Let's start with the two chains. The target is an avidin-like protein from Acipenseroidei, the sturgeons and paddlefishes; the sequence may be only one domain of it.

Target sequence: MKNAILFTTFNLLFQVAFYNCNAHKCNLIGNWTNELGSNMTIDKPTPGTNFNGFYFTAVTVQNGTVIQKSLLYGAENVQHSDQPVFGFVVNWSFTESISDFVGQCFVDGEGVEKLETMWLLRAKADSSGDNWKATRVGSNLFFRPNK

The binder is a nanobody, a single antibody domain of 126 residues that meets its target mostly through three loops, CDR1 to CDR3. Residues are numbered straight along each chain.

Starting binder sequence: EVQLLESGGGLVQAGDSLRLSCAASGRISSNAVFGWFRQAPGKEREFVAAIYRRGDFAYYADSVKGRFTISRDNAKNTVYLQMNSLKPEDTAIYYCAALRVALFDAWRKPDVYDYWGQGTQVTVSS

Predicted starting complex, target first:
Amino acid sequence: MKNAILFTTFNLLFQVAFYNCNAHKCNLIGNWTNELGSNMTIDKPTPGTNFNGFYFTAVTVQNGTVIQKSLLYGAENVQHSDQPVFGFVVNWSFTESISDFVGQCFVDGEGVEKLETMWLLRAKADSSGDNWKATRVGSNLFFRPNK
Amino acid sequence: EVQLLESGGGLVQAGDSLRLSCAASGRISSNAVFGWFRQAPGKEREFVAAIYRRGDFAYYADSVKGRFTISRDNAKNTVYLQMNSLKPEDTAIYYCAALRVALFDAWRKPDVYDYWGQGTQVTVSS
Repeated sequence: MKNAILFTTFNLLFQVAFYNCNAHKCNLIGNWTNELGSNMTIDKPTPGTNFNGFYFTAVTVQNGTVIQKSLLYGAENVQHSDQPVFGFVVNWSFTESISDFVGQCFVDGEGVEKLETMWLLRAKADSSGDNWKATRVGSNLFFRPNK
Repeated sequence: EVQLLESGGGLVQAGDSLRLSCAASGRISSNAVFGWFRQAPGKEREFVAAIYRRGDFAYYADSVKGRFTISRDNAKNTVYLQMNSLKPEDTAIYYCAALRVALFDAWRKPDVYDYWGQGTQVTVSS
């Protein structure tokens, strides 16, 4: 550890580059925040491609902030993929609606993980005549939360 | 087709109160959201407040919570915005908007709303 400053700096840079290459696998498990400030947690309680979790929506009300917690469950396509594709359902606890998300977990050369998703939201329609108006499409980016 | 008509705007002094109304006509989903947005000169349209048709609580921008109250008369499909302790910074055109299905966290974004009123001017003099 105490040889030459130049030698120590060279070894550290090499090790960081090597770890970044090895850390270029994108993992769905853990906490995520979207570009709107919502949070979700993904967990894999049993081995395999299935996962579950929670989606947390924070909203400002008269007396502060309320957290709306909704159940999440889904699957990744292939175990141990480096940048897995996935799909999950969120059963919204505060509306009569459900969303499906599909996307892919990406990791860049800096080791930064993100989820690129598209979603459908289906709300309960009052009648079948309103069916086509009851579904919306959109996209979300998810990042690891800042500590 | 849903049409929204705002009323109740005007010129008031700082510290005054004002109540806006938004009457909706046409078919509106039981899972709809009503929102209020405002646009000051030279600025983008910004979120003020929203209320779900079925929700027990309303949502507010940080800049107005504690001063503004959104409410809804479900039987009349009318939404109200009670604005208290008005400041010159509240000067804007206020728009009523309707989102035909509740979204999980994009309710603050004006571009997701399906229907818009023509707006009503609120001017707060110092």

Now look at the site. On the target, strands carry a cluster of aromatic and greasy residues: Y55, F101, W119 and L121, with W92 and F94 on a neighboring loop. Polar N34, S38 and N140 sit close by. Charge is scattered around them: E96, D126 and D130 are acidic, K133 and R136 basic. In the starting model, the binder's CDR3 covers most of this, with F104 among the aromatics and D105 hydrogen-bonding to N34, S38 and Y55. CDR1 reaches D126 and D130, while CDR2 reaches V59 and E96.

Keep one caution in mind throughout: the structures are models, and every verdict on binding is a computed forecast, not a laboratory result. Each mutant is built on the best design so far and judged against it.

What happens to predicted affinity for the target when R100W, in CDR3, is introduced into the binder?

Prediction: affinity rises. R100 hydrogen-bonds to the backbone of the target's K133, but it also sits near R136, another positive charge. W100 gives up that hydrogen bond and packs against K133 instead. Relief from like charges may be part of the gain. W100 is carried forward.

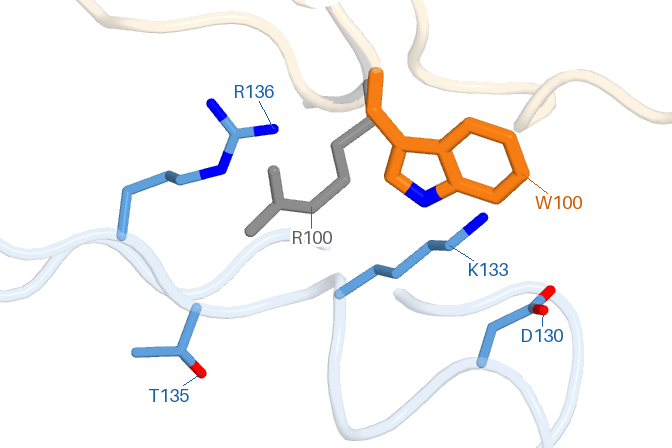
R100W in close-up, with the old side chain in gray, the new one in orange, and the target's D130, K133, T135 and R136 in blue. The close-ups each come from a single predicted structure, whose polar contacts are dashed; the text goes by what most predictions agree on, which may be fewer bonds.

True or false: relative to the best design so far, F104P, in the middle of CDR3, would favor binding to the target.

Prediction: false; binding would be about the same. F104 packs against Y55, W92, F101, W119 and L121. P104 keeps only W92 and L121 from that list and adds F94. Elsewhere, the binder's D62 gains a hydrogen bond to T60, while F57 loses F94 and D105 no longer packs on S38. Losing so much aromatic contact looks costly, yet no cost is predicted, and the contacts don't say why. F104 stays.

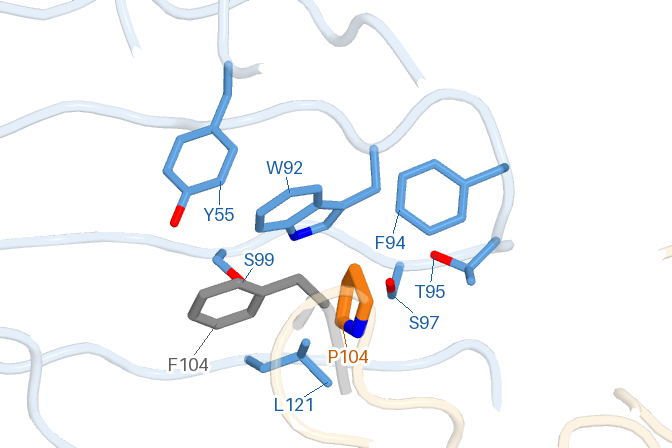
F104P in close-up, with target residues Y55, W92, F94, T95, S97, S99 and L121.

Does F104L, at the same position, strengthen the predicted hold on the target?

Prediction: no, binding gets weaker. L104 is greasy but not aromatic, and of the five target residues F104 touches, it keeps only W92. D105 also stops packing on S38. It is tempting to blame the lost contacts, but P104 gave up most of them too, without a predicted penalty. The contacts alone don't separate the two mutants. F104 stays again.

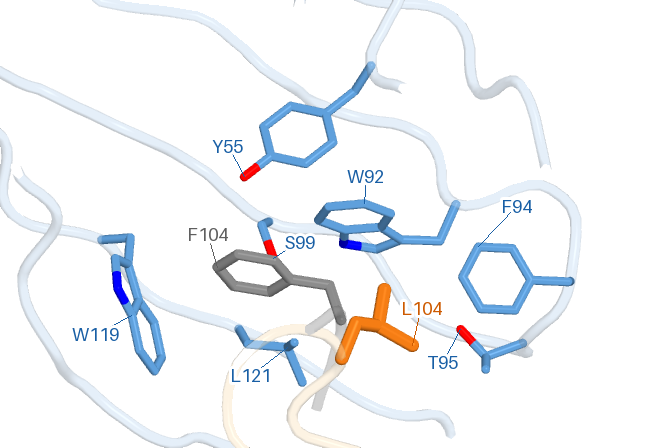
F104L in close-up, with target residues Y55, W92, F94, T95, S99, W119 and L121.

Suppose someone swapped in L103Y, one residue earlier in CDR3. Would that be an upgrade for predicted binding?

Prediction: no, a downgrade. L103 packs on L121 and R136. Y103 exchanges L121 for W119, keeps R136 and even hydrogen-bonds to it. Next door, F104 loses Y55 and D105 loses its packing on S38. A plausible inference is that the larger, more polar tyrosine suits this greasy patch poorly, and that one new hydrogen bond doesn't make up for it. L103 is kept.

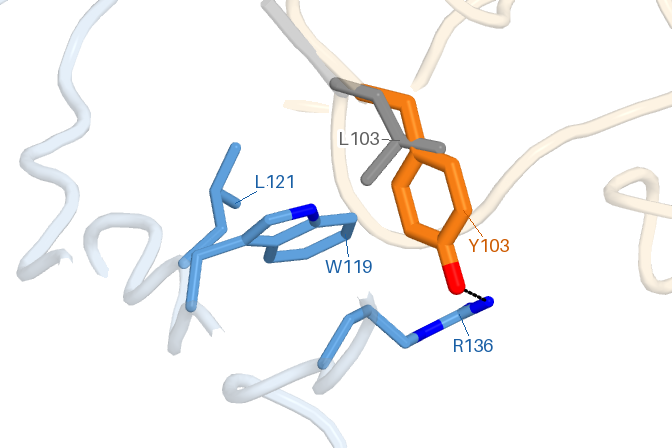
L103Y in close-up, with target residues W119, L121 and R136.

What happens to predicted affinity when the same residue is changed by L103I?

Prediction: affinity rises. I103 packs on W119 and R136, the same two residues Y103 touched, and F104 again loses Y55. So the contact list can't explain why one mutant gains and the other loses. What isoleucine does keep is leucine's size and its fully nonpolar character, which probably matters here. I103 joins W100 in the best design so far.

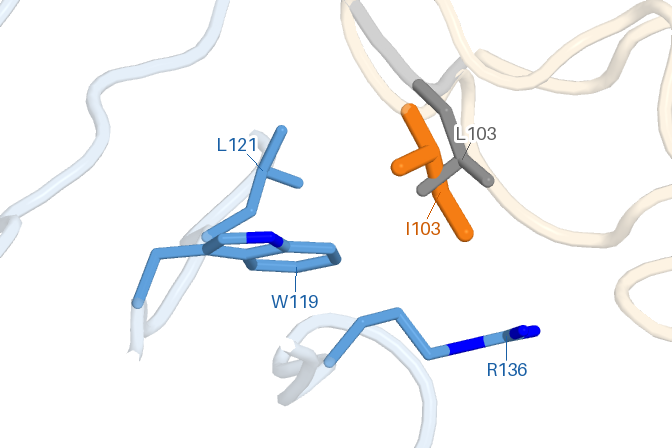
L103I in close-up, with target residues W119, L121 and R136.

True or false: A102F, still in CDR3, would favor predicted binding to the target.

Prediction: false; it would disfavor binding. A102 is a small residue resting on T95. F102 keeps T95 and adds F94, an aromatic partner, so the local count improves. But F104 loses N140 and D105 loses its packing on S38. Perhaps the bulk of the new ring disturbs its neighbors more than the extra contact repays. A102 remains.

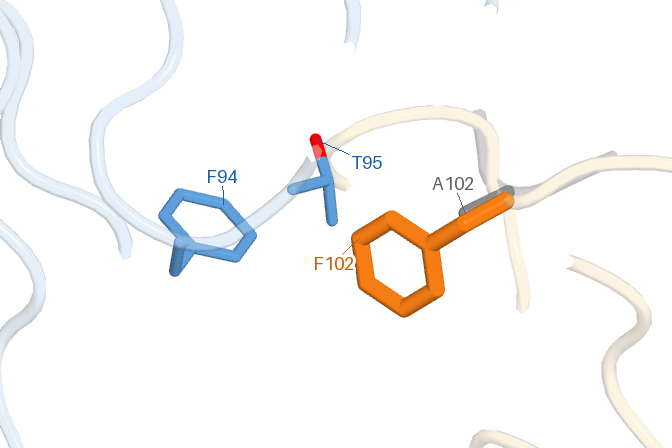
A102F in close-up, with target residues F94 and T95.

Now four mutations at once: does G55N+F57L+A58T+A106R, three in CDR2 and one in CDR3, strengthen the predicted hold on the target?

Prediction: yes, it strengthens binding. In CDR2, N55 now grazes F94, where G55 had no steady contact. L57 keeps F94 but drops V59 and Q68. T58 gives up a backbone-to-backbone hydrogen bond with T60 and just brushes V59 and V61. In CDR3, A106 merely skims L36, whereas R106 packs on L36 and W119 and hydrogen-bonds to N140 and to the backbone of S139. Nearby, Y60 gains V61, and F104 regains Y55 but loses N140. R106 makes the most new contacts, but the four mutations came together, so none can claim the gain. All four are carried forward.

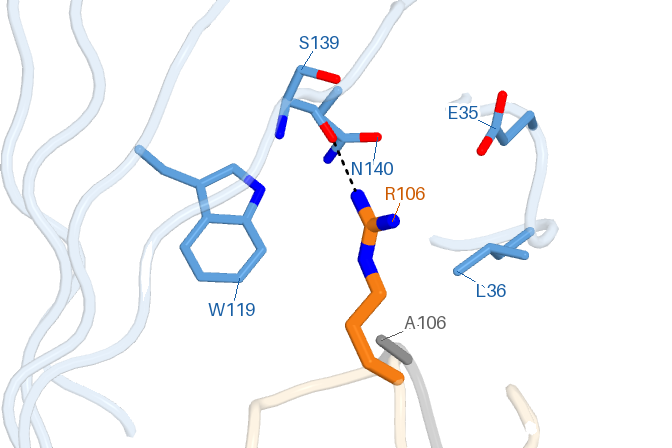
The A106R part of G55N+F57L+A58T+A106R in close-up, with target residues E35, L36, W119, S139 and N140.

The surroundings have changed, so suppose someone swapped in F104P again. Would that now be an upgrade for predicted binding?

Prediction: no, more of a wash. As before, P104 gives up Y55, F101 and W119, holds W92 and L121, and adds F94. This time Y60 also loses T60, and R106 loses its hydrogen bond to N140. Why these losses carry no predicted cost remains unexplained, but the result repeats in a second background. F104 stays.

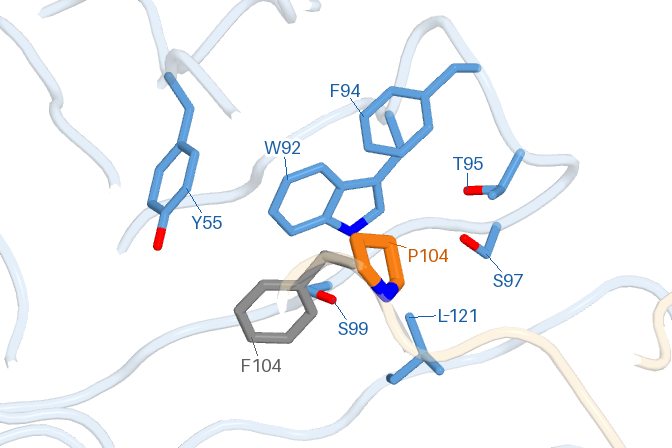
F104P on the updated design in close-up, with target residues Y55, W92, F94, T95, S97, S99 and L121.

What happens to predicted affinity with K109Q, farther along CDR3?

Prediction: affinity holds about steady. K109 packs on L36, and so does Q109. The swap removes a positive charge but keeps a long side chain, so the charge itself probably contributes little here. K109 is retained.

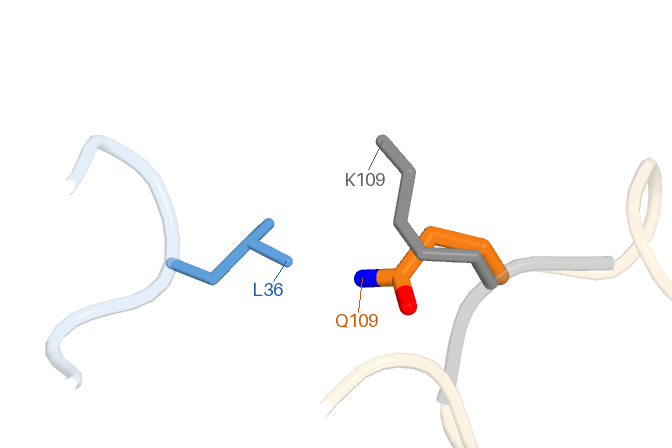
K109Q in close-up, with target residue L36.

True or false: V101F, near the start of CDR3, would favor predicted binding to the target.

Prediction: false; it would strongly disfavor binding. V101 packs on A123, A134 and R136. F101 in the binder, not to be confused with the target's own F101, keeps the two alanines but loses R136. Over in CDR2, Y52 loses its hydrogen bond to the backbone of E96. The likely reading is that this spot has little room for a side chain bigger than valine. V101 stays.

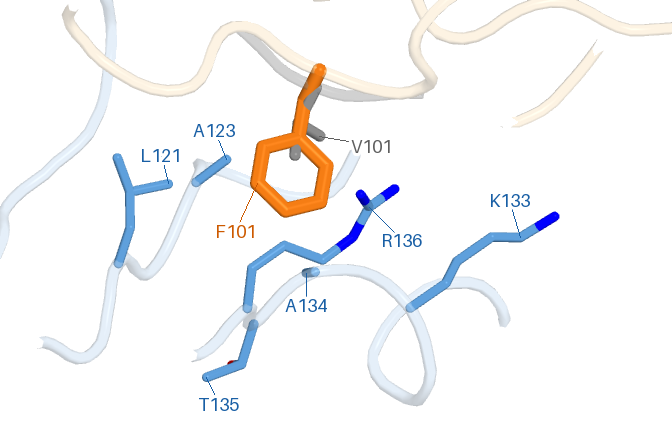
V101F in close-up, with target residues L121, A123, K133, A134, T135 and R136.

Another set of four: does I28P+T58I+R106L+Y115H strengthen the predicted hold on the target?

Prediction: no, binding gets much weaker. In CDR1, P28 loses a glancing touch on D126. In CDR2, I58 forms a backbone-to-backbone hydrogen bond with T60 in place of light touches on V59 and V61. In CDR3, L106 still packs on L36 and W119 but loses both of R106's hydrogen bonds, and H115 no longer grazes K133. F104 gains T57 and F94, and D105 gains packing on Y55. Against that, R27 loses its salt bridge with D130, Y52 its hydrogen bond to the backbone of E96, and Y60 its packing on V61. Lost polar contacts may explain the drop, but no single mutation can be blamed. None is kept.

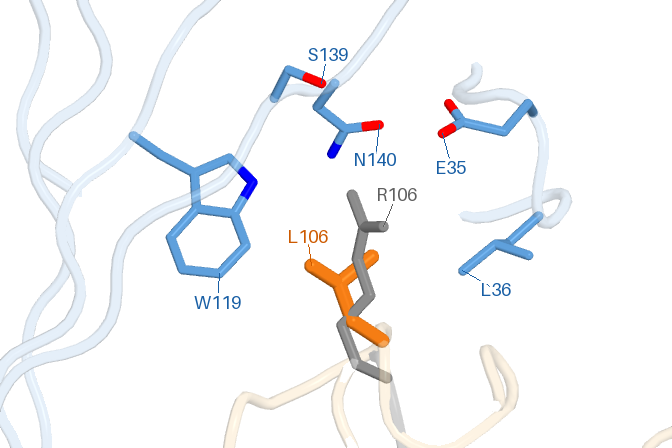
The R106L part of I28P+T58I+R106L+Y115H in close-up, with target residues E35, L36, W119, S139 and N140.

Suppose someone swapped in D111G, late in CDR3. Would that be an upgrade for predicted binding?

Prediction: no, more of a wash. Neither D111 nor G111 makes steady contact with the target, so a flat result is no surprise. D111 stays.

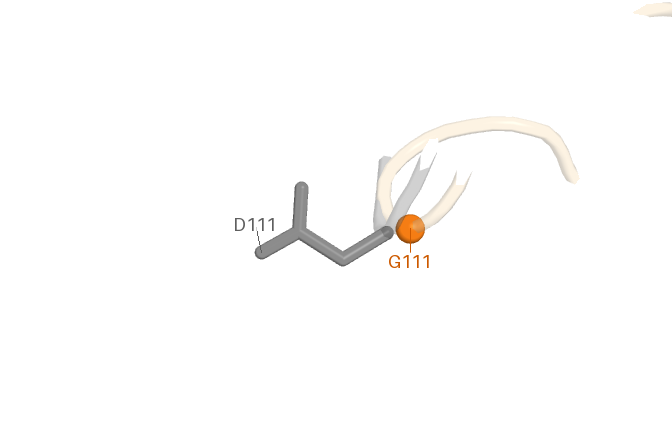
D111G in close-up, with no target residue near enough to be drawn.

What happens to predicted affinity with R54K, in CDR2?

Prediction: affinity holds about steady. R54 packs on E96 and forms a salt bridge with it, and K54 does both as well. N31 also gains a hydrogen bond to E96, with no clear benefit. The positive charge facing an acid is probably what counts, and both side chains supply it. R54 is kept.

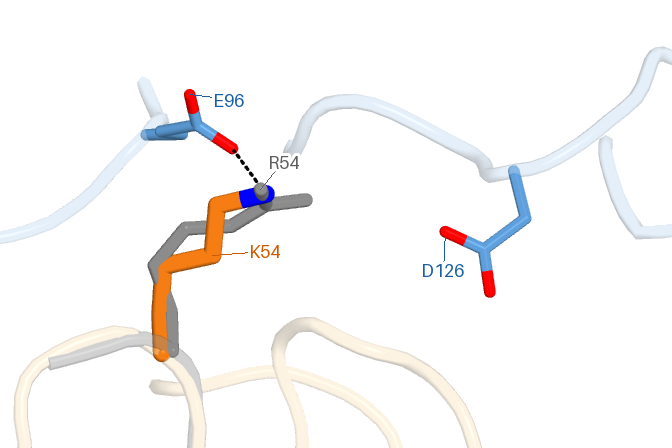
R54K in close-up, with target residues E96 and D126.

True or false: R108G, in CDR3, would favor predicted binding to the target.

Prediction: false; binding would be nearly unaffected. R108 only grazes L36 and A58, and G108 touches nothing steadily. Removing a side chain that does so little probably costs little. R108 stays.

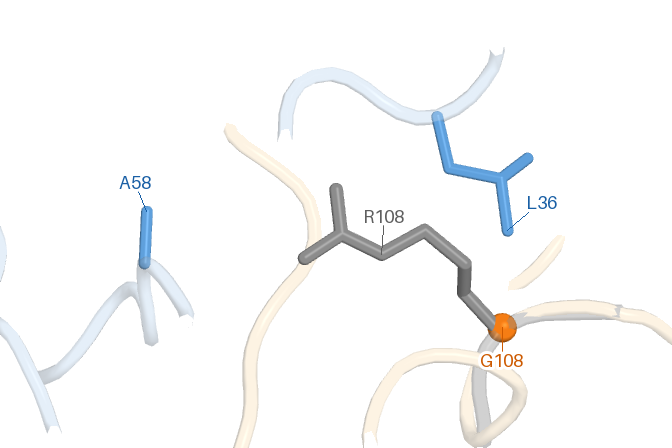
R108G in close-up, with target residues L36 and A58.

Does S29F, in CDR1, strengthen the predicted hold on the target?

Prediction: no, binding gets weaker. S29 lightly touches D126, while F29 packs on D130. R27 gains a salt bridge with D126, but V101 loses A134. A greasy ring beside acidic residues is probably a poor match. S29 remains.

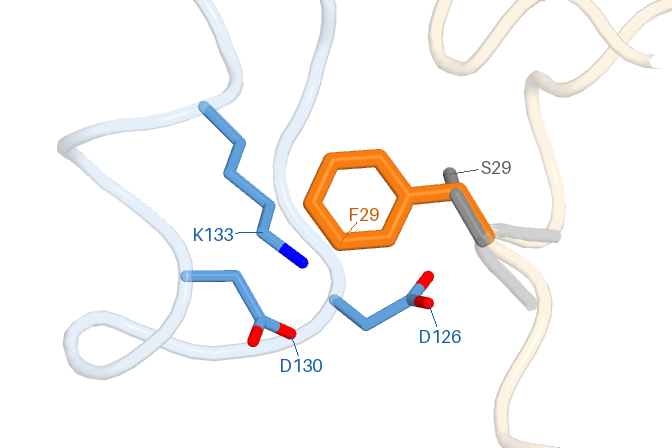
S29F in close-up, with target residues D126, D130 and K133.

Back to a familiar position: suppose someone swapped in V101Q. Would that be an upgrade for predicted binding?

Prediction: no, a large downgrade. Like the phenylalanine mutant, Q101 keeps A123 and A134 but loses R136. F104 also loses L121, though V112 gains a hydrogen bond from its backbone to R136. Glutamine, too, is larger than valine, so the idea of limited room still fits. V101 stays.

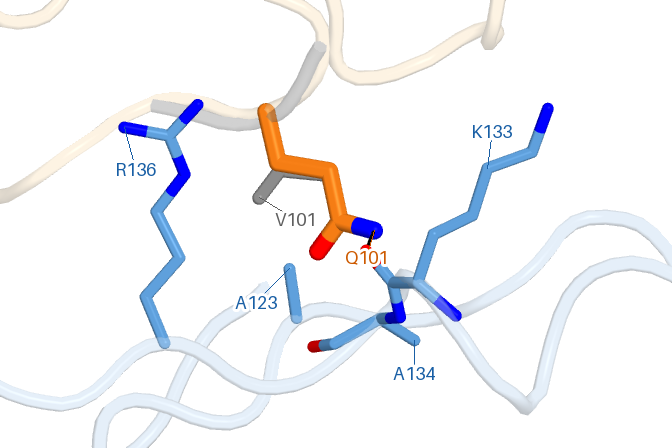
V101Q in close-up, with target residues A123, K133, A134 and R136.

What happens to predicted affinity with D105L, in the heart of CDR3?

Prediction: affinity falls sharply. D105 hydrogen-bonds to N34, S38 and Y55. L105 loses all three bonds and packs on Y55, W92, F101 and W119 instead. F104 gains F94 but gives up F101 and W119, and A102 loses T95. Greasy contact apparently can't replace the polar partners that D105 satisfies. D105 stays.

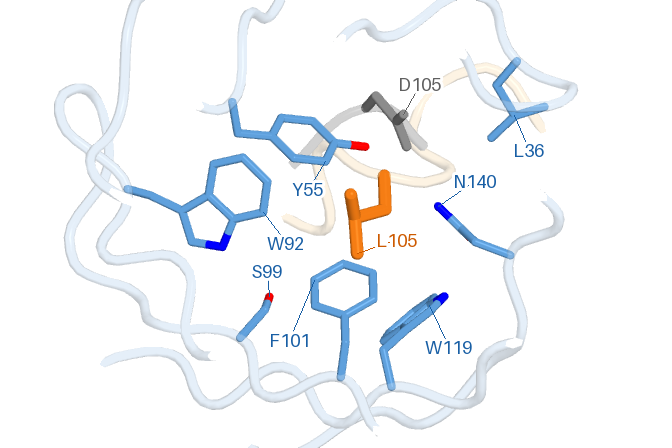
D105L in close-up, with target residues L36, Y55, W92, S99, F101, W119 and N140.

So the best design overall carries G55N, F57L, A58T, R100W, L103I and A106R, and it is predicted to bind far better than the starting binder.

Final binder sequence: EVQLLESGGGLVQAGDSLRLSCAASGRISSNAVFGWFRQAPGKEREFVAAIYRRNDLTYYADSVKGRFTISRDNAKNTVYLQMNSLKPEDTAIYYCAALWVAIFDRWRKPDVYDYWGQGTQVTVSS

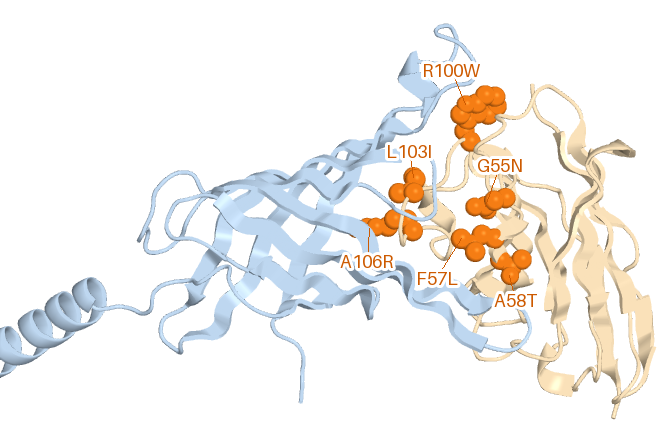
The whole final complex, with the target in pale blue, the binder in pale orange, and side chains that differ from the start as orange spheres.

What, then, does this target want from a binder? The predictions favor a CDR3 that carries most of the interface. Position 105 wants an acidic, hydrogen-bonding side chain for N34, S38 and Y55; avoid leucine there. Position 101 wants compact, greasy valine against A123, A134 and R136; avoid both phenylalanine and glutamine. Position 102 favors small alanine over phenylalanine. Position 103 favors isoleucine, then leucine, with tyrosine behind. Position 100 favors tryptophan over arginine near K133 and R136.

Position 104 is less tidy: phenylalanine and proline come out about equal, leucine worse, so "keep it aromatic" is too simple a rule. At 106, arginine looks promising beside L36, W119, S139 and N140, but it was only ever changed alongside other mutations, as were 55, 57 and 58, so hold that lesson loosely.

Around the edge, keep a positive charge at 54 for E96, and avoid a greasy ring at 29, near D126 and D130. Positions 108, 109 and 111 tolerated the single changes tried, so they offer some freedom, at least by these predictions.